Interviewer: The target is protein N-terminal glutamine amidohydrolase from Reduviidae: MYKTNTLKIKREHCTYTPCYCEENVWKLCEKIKDSDSDLLENCYVIFVSNDAKQVPIWFQRSGHISRDNLCIWDYHVFLILKDPKETKVYDFDTVLEFPVTFNNYVKQAIKPEYNEHYERLFRVISADIFLSTFASDRSHMRKPDGSYTSDPPFYAPISSKDSTNNIQEFISMNSKIGYGEVMNLKKFCQYFLPNQLD

The starting nanobody, numbered sequentially, is: DVQLVESGGGLVQAGGSLGLSCAASGTTSSNDLFGWYRQAPGKQREMVATSFVGFPDFYADSAKGRFTISRDNAKNTVYLQMNSLKPEDTAVYYCNYYPHGSKRYGGDYWGQGTQVTVSS

The two are predicted to dock like this:
Amino acid sequence: MYKTNTLKIKREHCTYTPCYCEENVWKLCEKIKDSDSDLLENCYVIFVSNDAKQVPIWFQRSGHISRDNLCIWDYHVFLILKDPKETKVYDFDTVLEFPVTFNNYVKQAIKPEYNEHYERLFRVISADIFLSTFASDRSHMRKPDGSYTSDPPFYAPISSKDSTNNIQEFISMNSKIGYGEVMNLKKFCQYFLPNQLD
Amino acid sequence: DVQLVESGGGLVQAGGSLGLSCAASGTTSSNDLFGWYRQAPGKQREMVATSFVGFPDFYADSAKGRFTISRDNAKNTVYLQMNSLKPEDTAVYYCNYYPHGSKRYGGDYWGQGTQVTVSS
Repeated sequence: MYKTNTLKIKREHCTYTPCYCEENVWKLCEKIKDSDSDLLENCYVIFVSNDAKQVPIWFQRSGHISRDNLCIWDYHVFLILKDPKETKVYDFDTVLEFPVTFNNYVKQAIKPEYNEHYERLFRVISADIFLSTFASDRSHMRKPDGSYTSDPPFYAPISSKDSTNNIQEFISMNSKIGYGEVMNLKKFCQYFLPNQLD
Repeated sequence: DVQLVESGGGLVQAGGSLGLSCAASGTTSSNDLFGWYRQAPGKQREMVATSFVGFPDFYADSAKGRFTISRDNAKNTVYLQMNSLKPEDTAVYYCNYYPHGSKRYGGDYWGQGTQVTVSS
């Protein structure tokens, strides 16, 4: 059997802060650059959201057990390692495998579109662009009294050369702004599915 | 603030029917996940039925064919119609509300519960 690429990095050795999925993925991209650098150019960061900020994703650790761990995210972030034979998904919040095959992730966690209100849109960004451009001052996680809705990471907020807070440009599914390309589910699957013979 | 108030519980004979209601206030979205759960003495709380707008209602096997969840979004109220009741349906019934935005912005909410007792 021909082996496909996978990251050397183990889930238990990754930096993880609950509810800070974009920063968990940013730290994963940083680690890939340091330890699996040849694979970085095949890595993509995915922001999934929609205009309503209501995207259903199943098999999430914080999801409702009654509906296969369904979680309605305002946005969610995960990493894809694109591979000609078998593309893999690294979602820190999935109760599926880490990594899980792209086919299994789409079949189980994403599922077909059900109705227009819950349509998922995917901002697909190369990992090196995400590393160099993303910044968050974590203000979106603050309550009116100044406290956090979930404890922030122990490390300093991520900043870039040009910004201290641009997370909303990544969350937005407006194709006229931000980095990368915004895709619907059909195009997203076409981009990451392995080529079929004939 | 979110508040959930259940009503309609009581004592009923086996084979009878009972309707529960859950009046919700302070909710921020019309497309939220609501559920009915129950807990018998000495047992863990279990799902009975859930309603998620735009998706089919979901039922536990013990409830299928006998119980019906429904919603009145104008009144912000969720109902559970229970028919063909059995003594094993005796429990405290809780309303549950799961807001969009996941645990990132808080958890789900629970009502105080309403007692349902089914006598043989």

Designer: All structures and binding changes here are computed predictions, not laboratory measurements.

Interviewer: The first round makes S29T+F52D+G101N, one substitution in each of the nanobody's CDR loops. What happens?

Designer: It ranks lower than the start. Neither design is placed reliably on the target, so contacts cannot explain the difference.

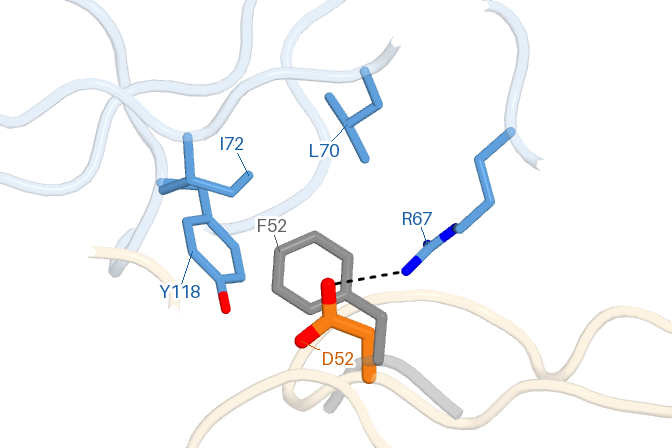
F52D near target R67, L70, I72 and Y118, with the old side chain gray, the new one orange and target residues blue. Throughout, dashed lines are the polar contacts of just the one model drawn; only those that persist from model to model count as bonds in the text.

Interviewer: What about F55M+G101E+D108E, in CDR2 and CDR3?

Designer: That is a predicted loss, again with no dependable pose to interpret.

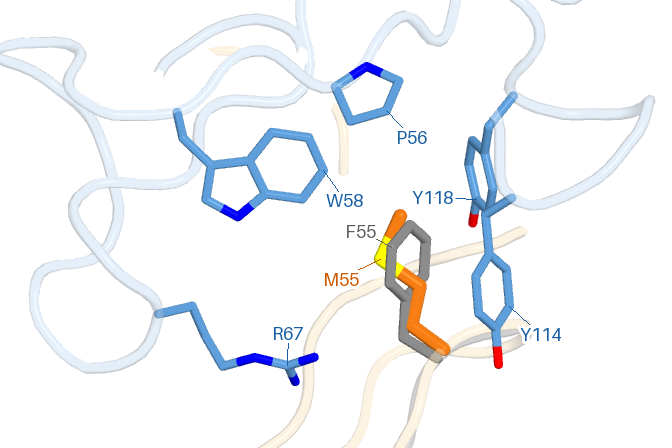
F55M with target P56, W58, R67, Y114 and Y118.

Interviewer: And Y98M, in CDR3?

Designer: The ranking is essentially unchanged and the placement still uncertain, so the start remains the best design so far.

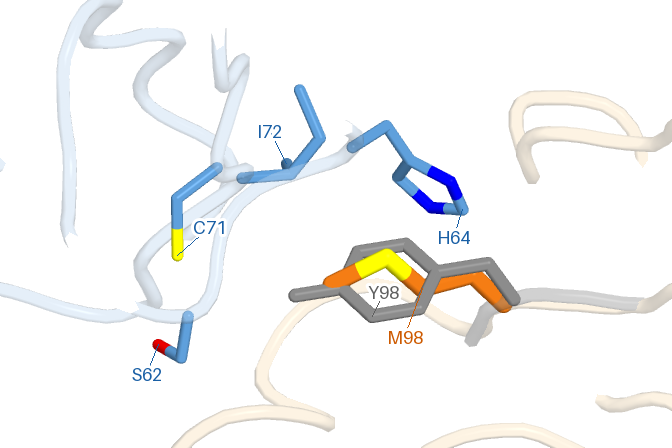
Y98M with target S62, H64, C71 and I72.

Interviewer: What does F52L do in CDR2?

Designer: It brings a large predicted gain and is carried forward. The nanobody now takes a defined pose, with L52 against target I72. Leucine stays hydrophobic but is smaller than phenylalanine, which may let the loop settle on this nonpolar patch.

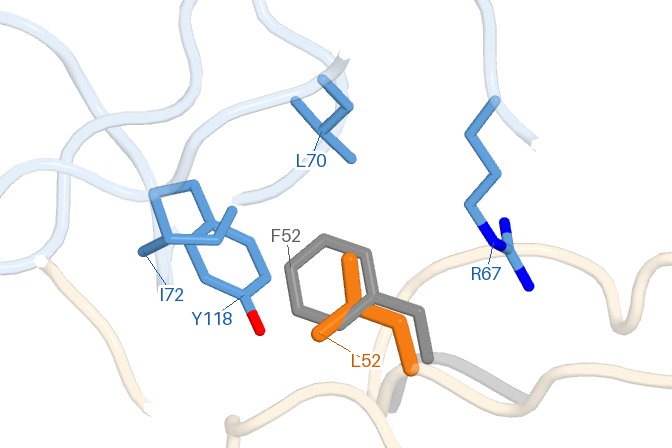
F52L with target R67, L70, I72 and Y118.

Interviewer: On that background, how does Y105D fare in CDR3?

Designer: It ranks lower. The tyrosine rests against target D74 and hydrogen-bonds to it, whereas aspartate only grazes target T149. Binder R104 also loses hydrogen bonds to target C19 and T149. A negative charge is probably a poor partner for the acidic D74.

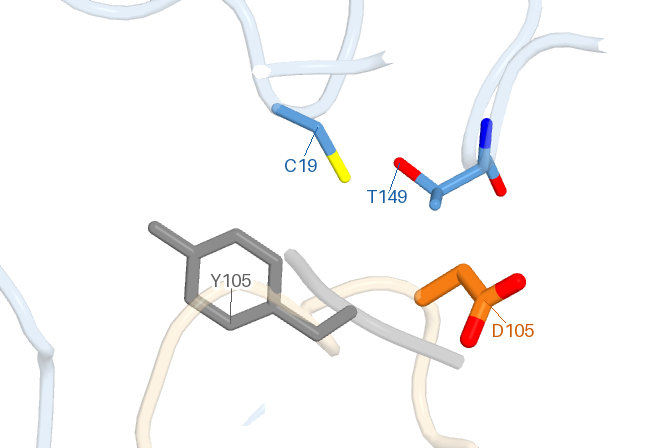
Y105D with target C19 and T149, the old binder overlaid on the new pose.

Interviewer: And F58V, in CDR2?

Designer: A predicted gain, and it joins F52L. Phenylalanine lies against target S66, while valine meets target R67 instead. The compact side chain may fit better beside that arginine, although binder G54 gives up a backbone hydrogen bond to target N115.

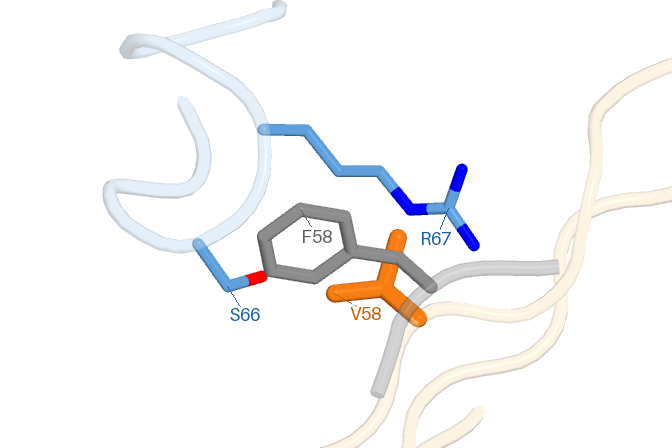
F58V with target S66 and R67.

Interviewer: What comes of G101S+K103Y, both in CDR3?

Designer: The pair ranks higher and is kept. Lysine touches target C19 and S62; tyrosine instead hydrogen-bonds to target H64 and lies against H64, C71, I72 and W73. Serine loses the glycine's backbone hydrogen bond with target I72 and finds no lasting partner. Elsewhere, binder F55 reaches target L70, and binder R104 reaches target D74. The broad aromatic ring plausibly helps, but neither substitution is tested alone.

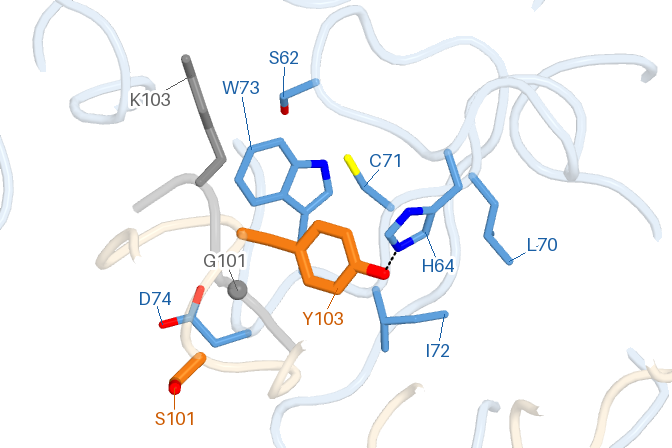
K103Y and G101S with target S62, H64, L70, C71, I72, W73 and D74.

Interviewer: How about S51G+R104S+Y105F, across CDR2 and CDR3?

Designer: The predicted loss is large, and the pose moves. R104 has a salt bridge to target D74, hydrogen bonds to the backbone of target C19 and Y75, and packing that includes W73 and M141. Serine keeps none of this. Phenylalanine lacks the hydroxyl for Y105's bond to D74 and ends up at target S62. Position 51 only brushes target R67 either way. Losing the arginine's network is a likely cause, though the substitutions are confounded.

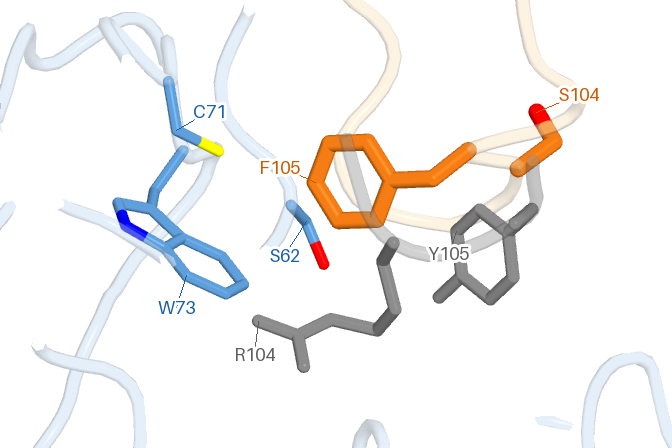
R104S and Y105F with target S62, C71 and W73, the old binder overlaid on the new pose.

Interviewer: What does Y105P do by itself?

Designer: It ranks lower than the best design so far. Tyrosine's hydrogen bond to target D74 and its packing on M141 and T149 give way to proline contacts with target C19 and S150. The nanobody shifts, and its Y103 loses the bond to target H64. In this loop, the new contacts apparently fail to make up for the old.

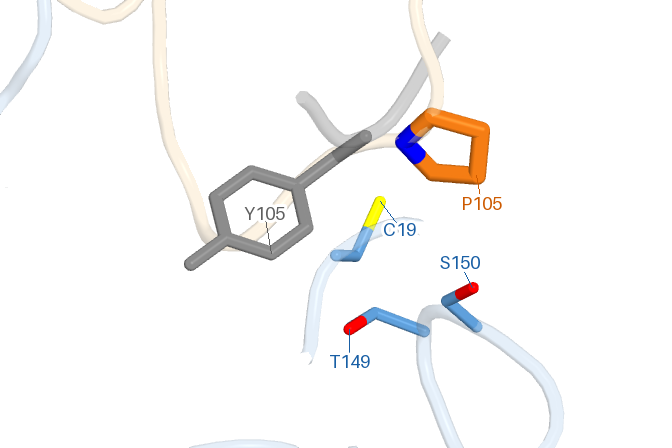
Y105P with target C19, T149 and S150, the old binder overlaid on the new pose.

Interviewer: And L52E+F55Y+D57Y, all in CDR2?

Designer: They rank far lower, and no reliable pose remains. Beforehand, L52 touches target I72, F55 nestles among target P56, W58, L70, I72, Y114 and Y118, and D57 hardly reaches target R67. A charge and a hydroxyl may be unwelcome on that largely hydrophobic surface, but no single substitution can be blamed.

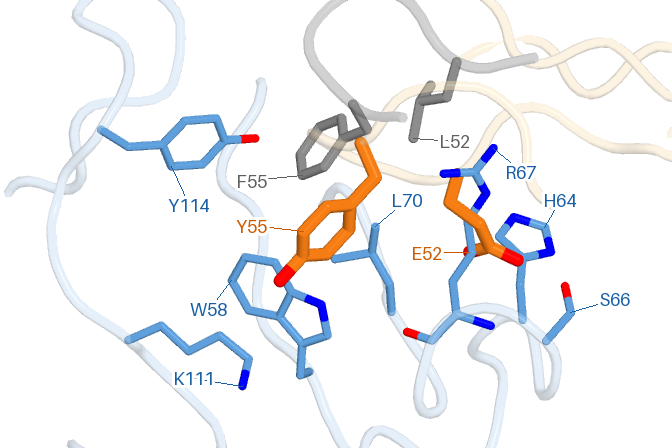
F55Y and L52E on the earlier design's pose, with target W58, H64, S66, R67, L70, K111 and Y114 drawn.

Interviewer: What about L52D+G54Y+Y105W, in CDR2 and CDR3?

Designer: This gives a large predicted loss. Aspartate trades leucine's contact with target I72 for a hydrogen bond to target Y118. Y54, replacing a glycine that has little contact, lies against target H117 and Y118 and bonds to N115 through its backbone. Tryptophan loses Y105's bond to target D74 and only skims T149. Binder V53 also loses its backbone bond to Y118. The added contacts seem not to repay those displaced.

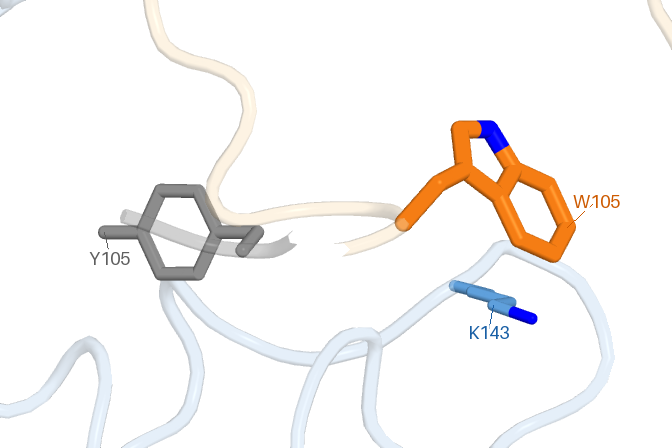
Y105W with target K143, the old binder overlaid on the new pose.

Interviewer: How does L33I fare in CDR1?

Designer: It ranks much lower. Both isomers touch target H64, so the direct contact doesn't explain it. Binder Y103 loses H64, however, and binder F55 loses target L70. Isoleucine branches closer to the backbone and may disturb the neighboring loops.

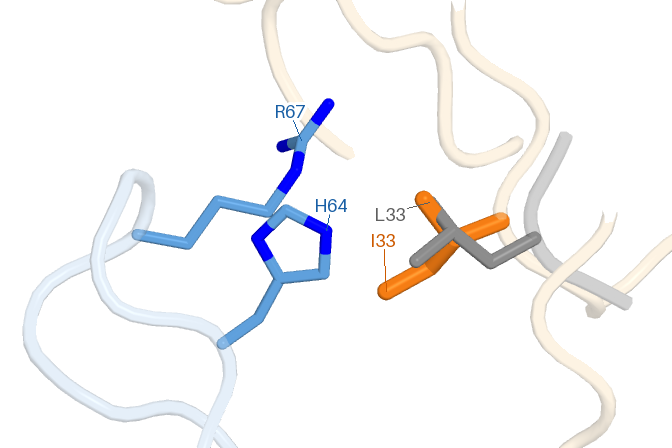
L33I with target H64 and R67.

Interviewer: And R104A alone, in CDR3?

Designer: The prediction is a large loss. Alanine makes only a glancing contact with target C19, giving up the salt bridge to target D74, the hydrogen bonds and the packing. The pose shifts, and binder Y103 leaves target H64 and C71. This isolates the arginine, whose length and charge appear to anchor this arrangement of CDR3.

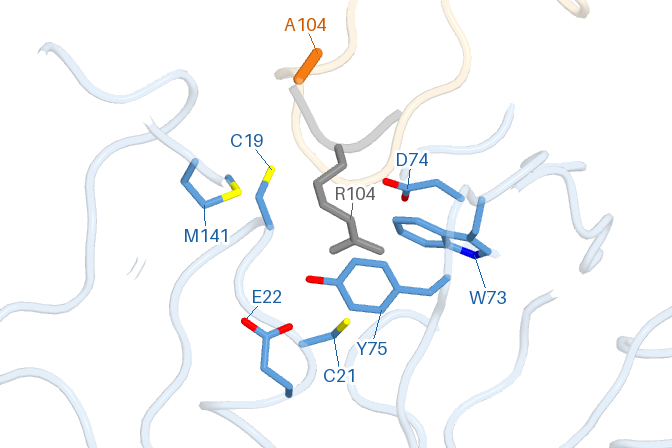
R104A with target C19, C21, E22, W73, D74, Y75 and M141.

Interviewer: What happens with H100T+Y105P+G106P, all in CDR3?

Designer: Together they give a predicted gain and are carried forward. Histidine touches target Q54 and I72, while threonine sits against target C71 and hydrogen-bonds to the I72 backbone. P105 exchanges the tyrosine's contacts for target C19, and P106 reaches target S62, where glycine has no steady partner.

Binder S29 and N31 gain contacts with target Q54, and binder Y103 moves from target H64 to D74, Y75, H140 and M141. The two prolines may stiffen a different loop shape. Since Y105P alone ranks lower, its effect evidently depends on its companions.

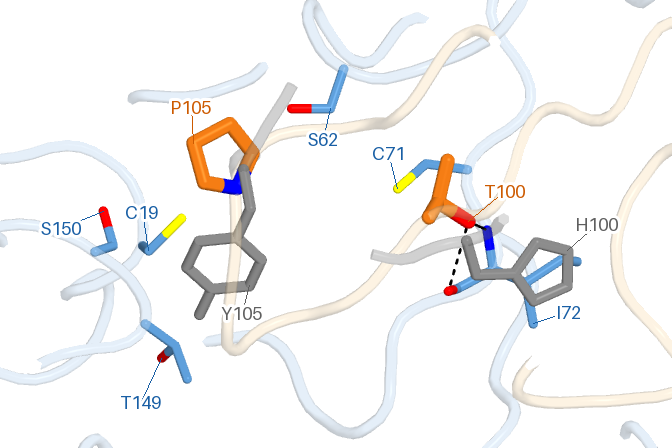
Y105P and H100T with target C19, S62, C71, I72, T149 and S150, the old binder overlaid on the new pose.

Interviewer: And N31V+V53N+D108N, one in each CDR?

Designer: That ranks far lower. Valine touches target Q54, I72 and Y118, but cannot make N31's side-chain hydrogen bonds to Q54 and H117. Position 53 keeps its backbone bond to Y118, and position 108 has no persistent contact in either form. Binder S29 and T100 lose their hydrogen bonds too. The broken polar network is a plausible cause, though N31V is not isolated.

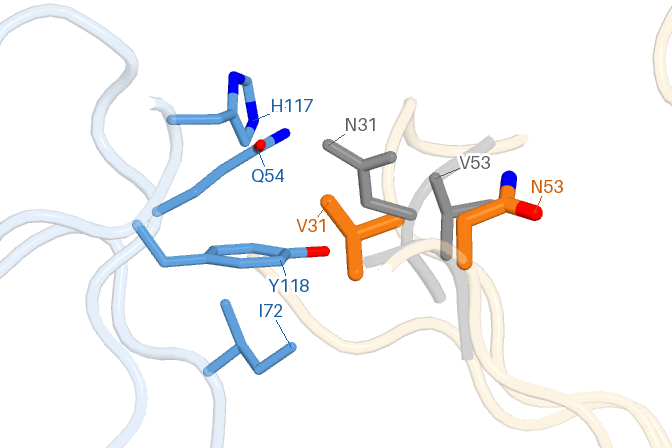
N31V and V53N with target Q54, I72, H117 and Y118.

Interviewer: Which design is best overall?

Designer: The one carrying F52L+F58V+H100T+G101S+K103Y+Y105P+G106P. It ranks far higher than the start and has a confidently predicted interface. Its sequence is: DVQLVESGGGLVQAGGSLGLSCAASGTTSSNDLFGWYRQAPGKQREMVATSLVGFPDVYADSAKGRFTISRDNAKNTVYLQMNSLKPEDTAVYYCNYYPTSSYRPPGDYWGQGTQVTVSS

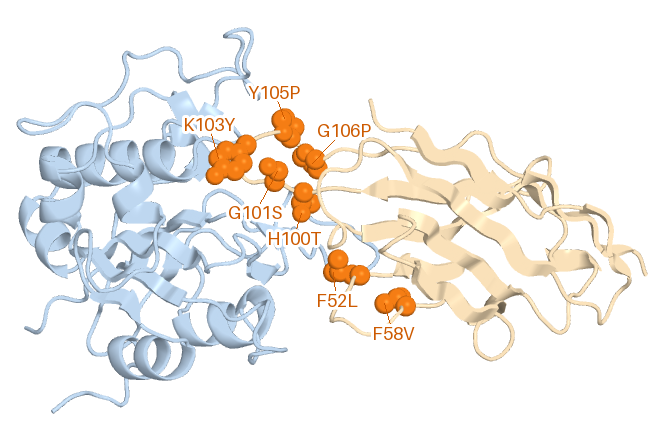
The final complex, with the target pale blue, the binder pale orange and side chains that differ from the start as orange spheres.

Interviewer: What does this target want from a binder?

Designer: The predictions favor a hydrophobic CDR2: leucine at 52 against target I72 and R67, phenylalanine at 55 among target P56, W58, L70, Y114 and Y118, and a compact valine at 58 beside R67. Around these, they favor polar binder S29 and N31 at target Q54, with binder L33 and framework Y37 meeting target H64.

In CDR3, they favor small hydroxyl side chains at 100 to 102, bonding to target I72, D74 and Y75, then an aromatic Y103 against target Y75, H140 and M141. Prolines at 105 and 106 are favored in combination with T100. Binder R104 matters while it pairs with target D74, but in the final pose it rests on target T149 near the like-charged K143, so its value there is untested.

The predictions argue against isoleucine at 33, aspartate or a lone proline at 105, and shortening R104 while it holds its salt bridge. Acidic residues at 52 and valine at 31 also look unfavorable, although they appear only alongside other substitutions.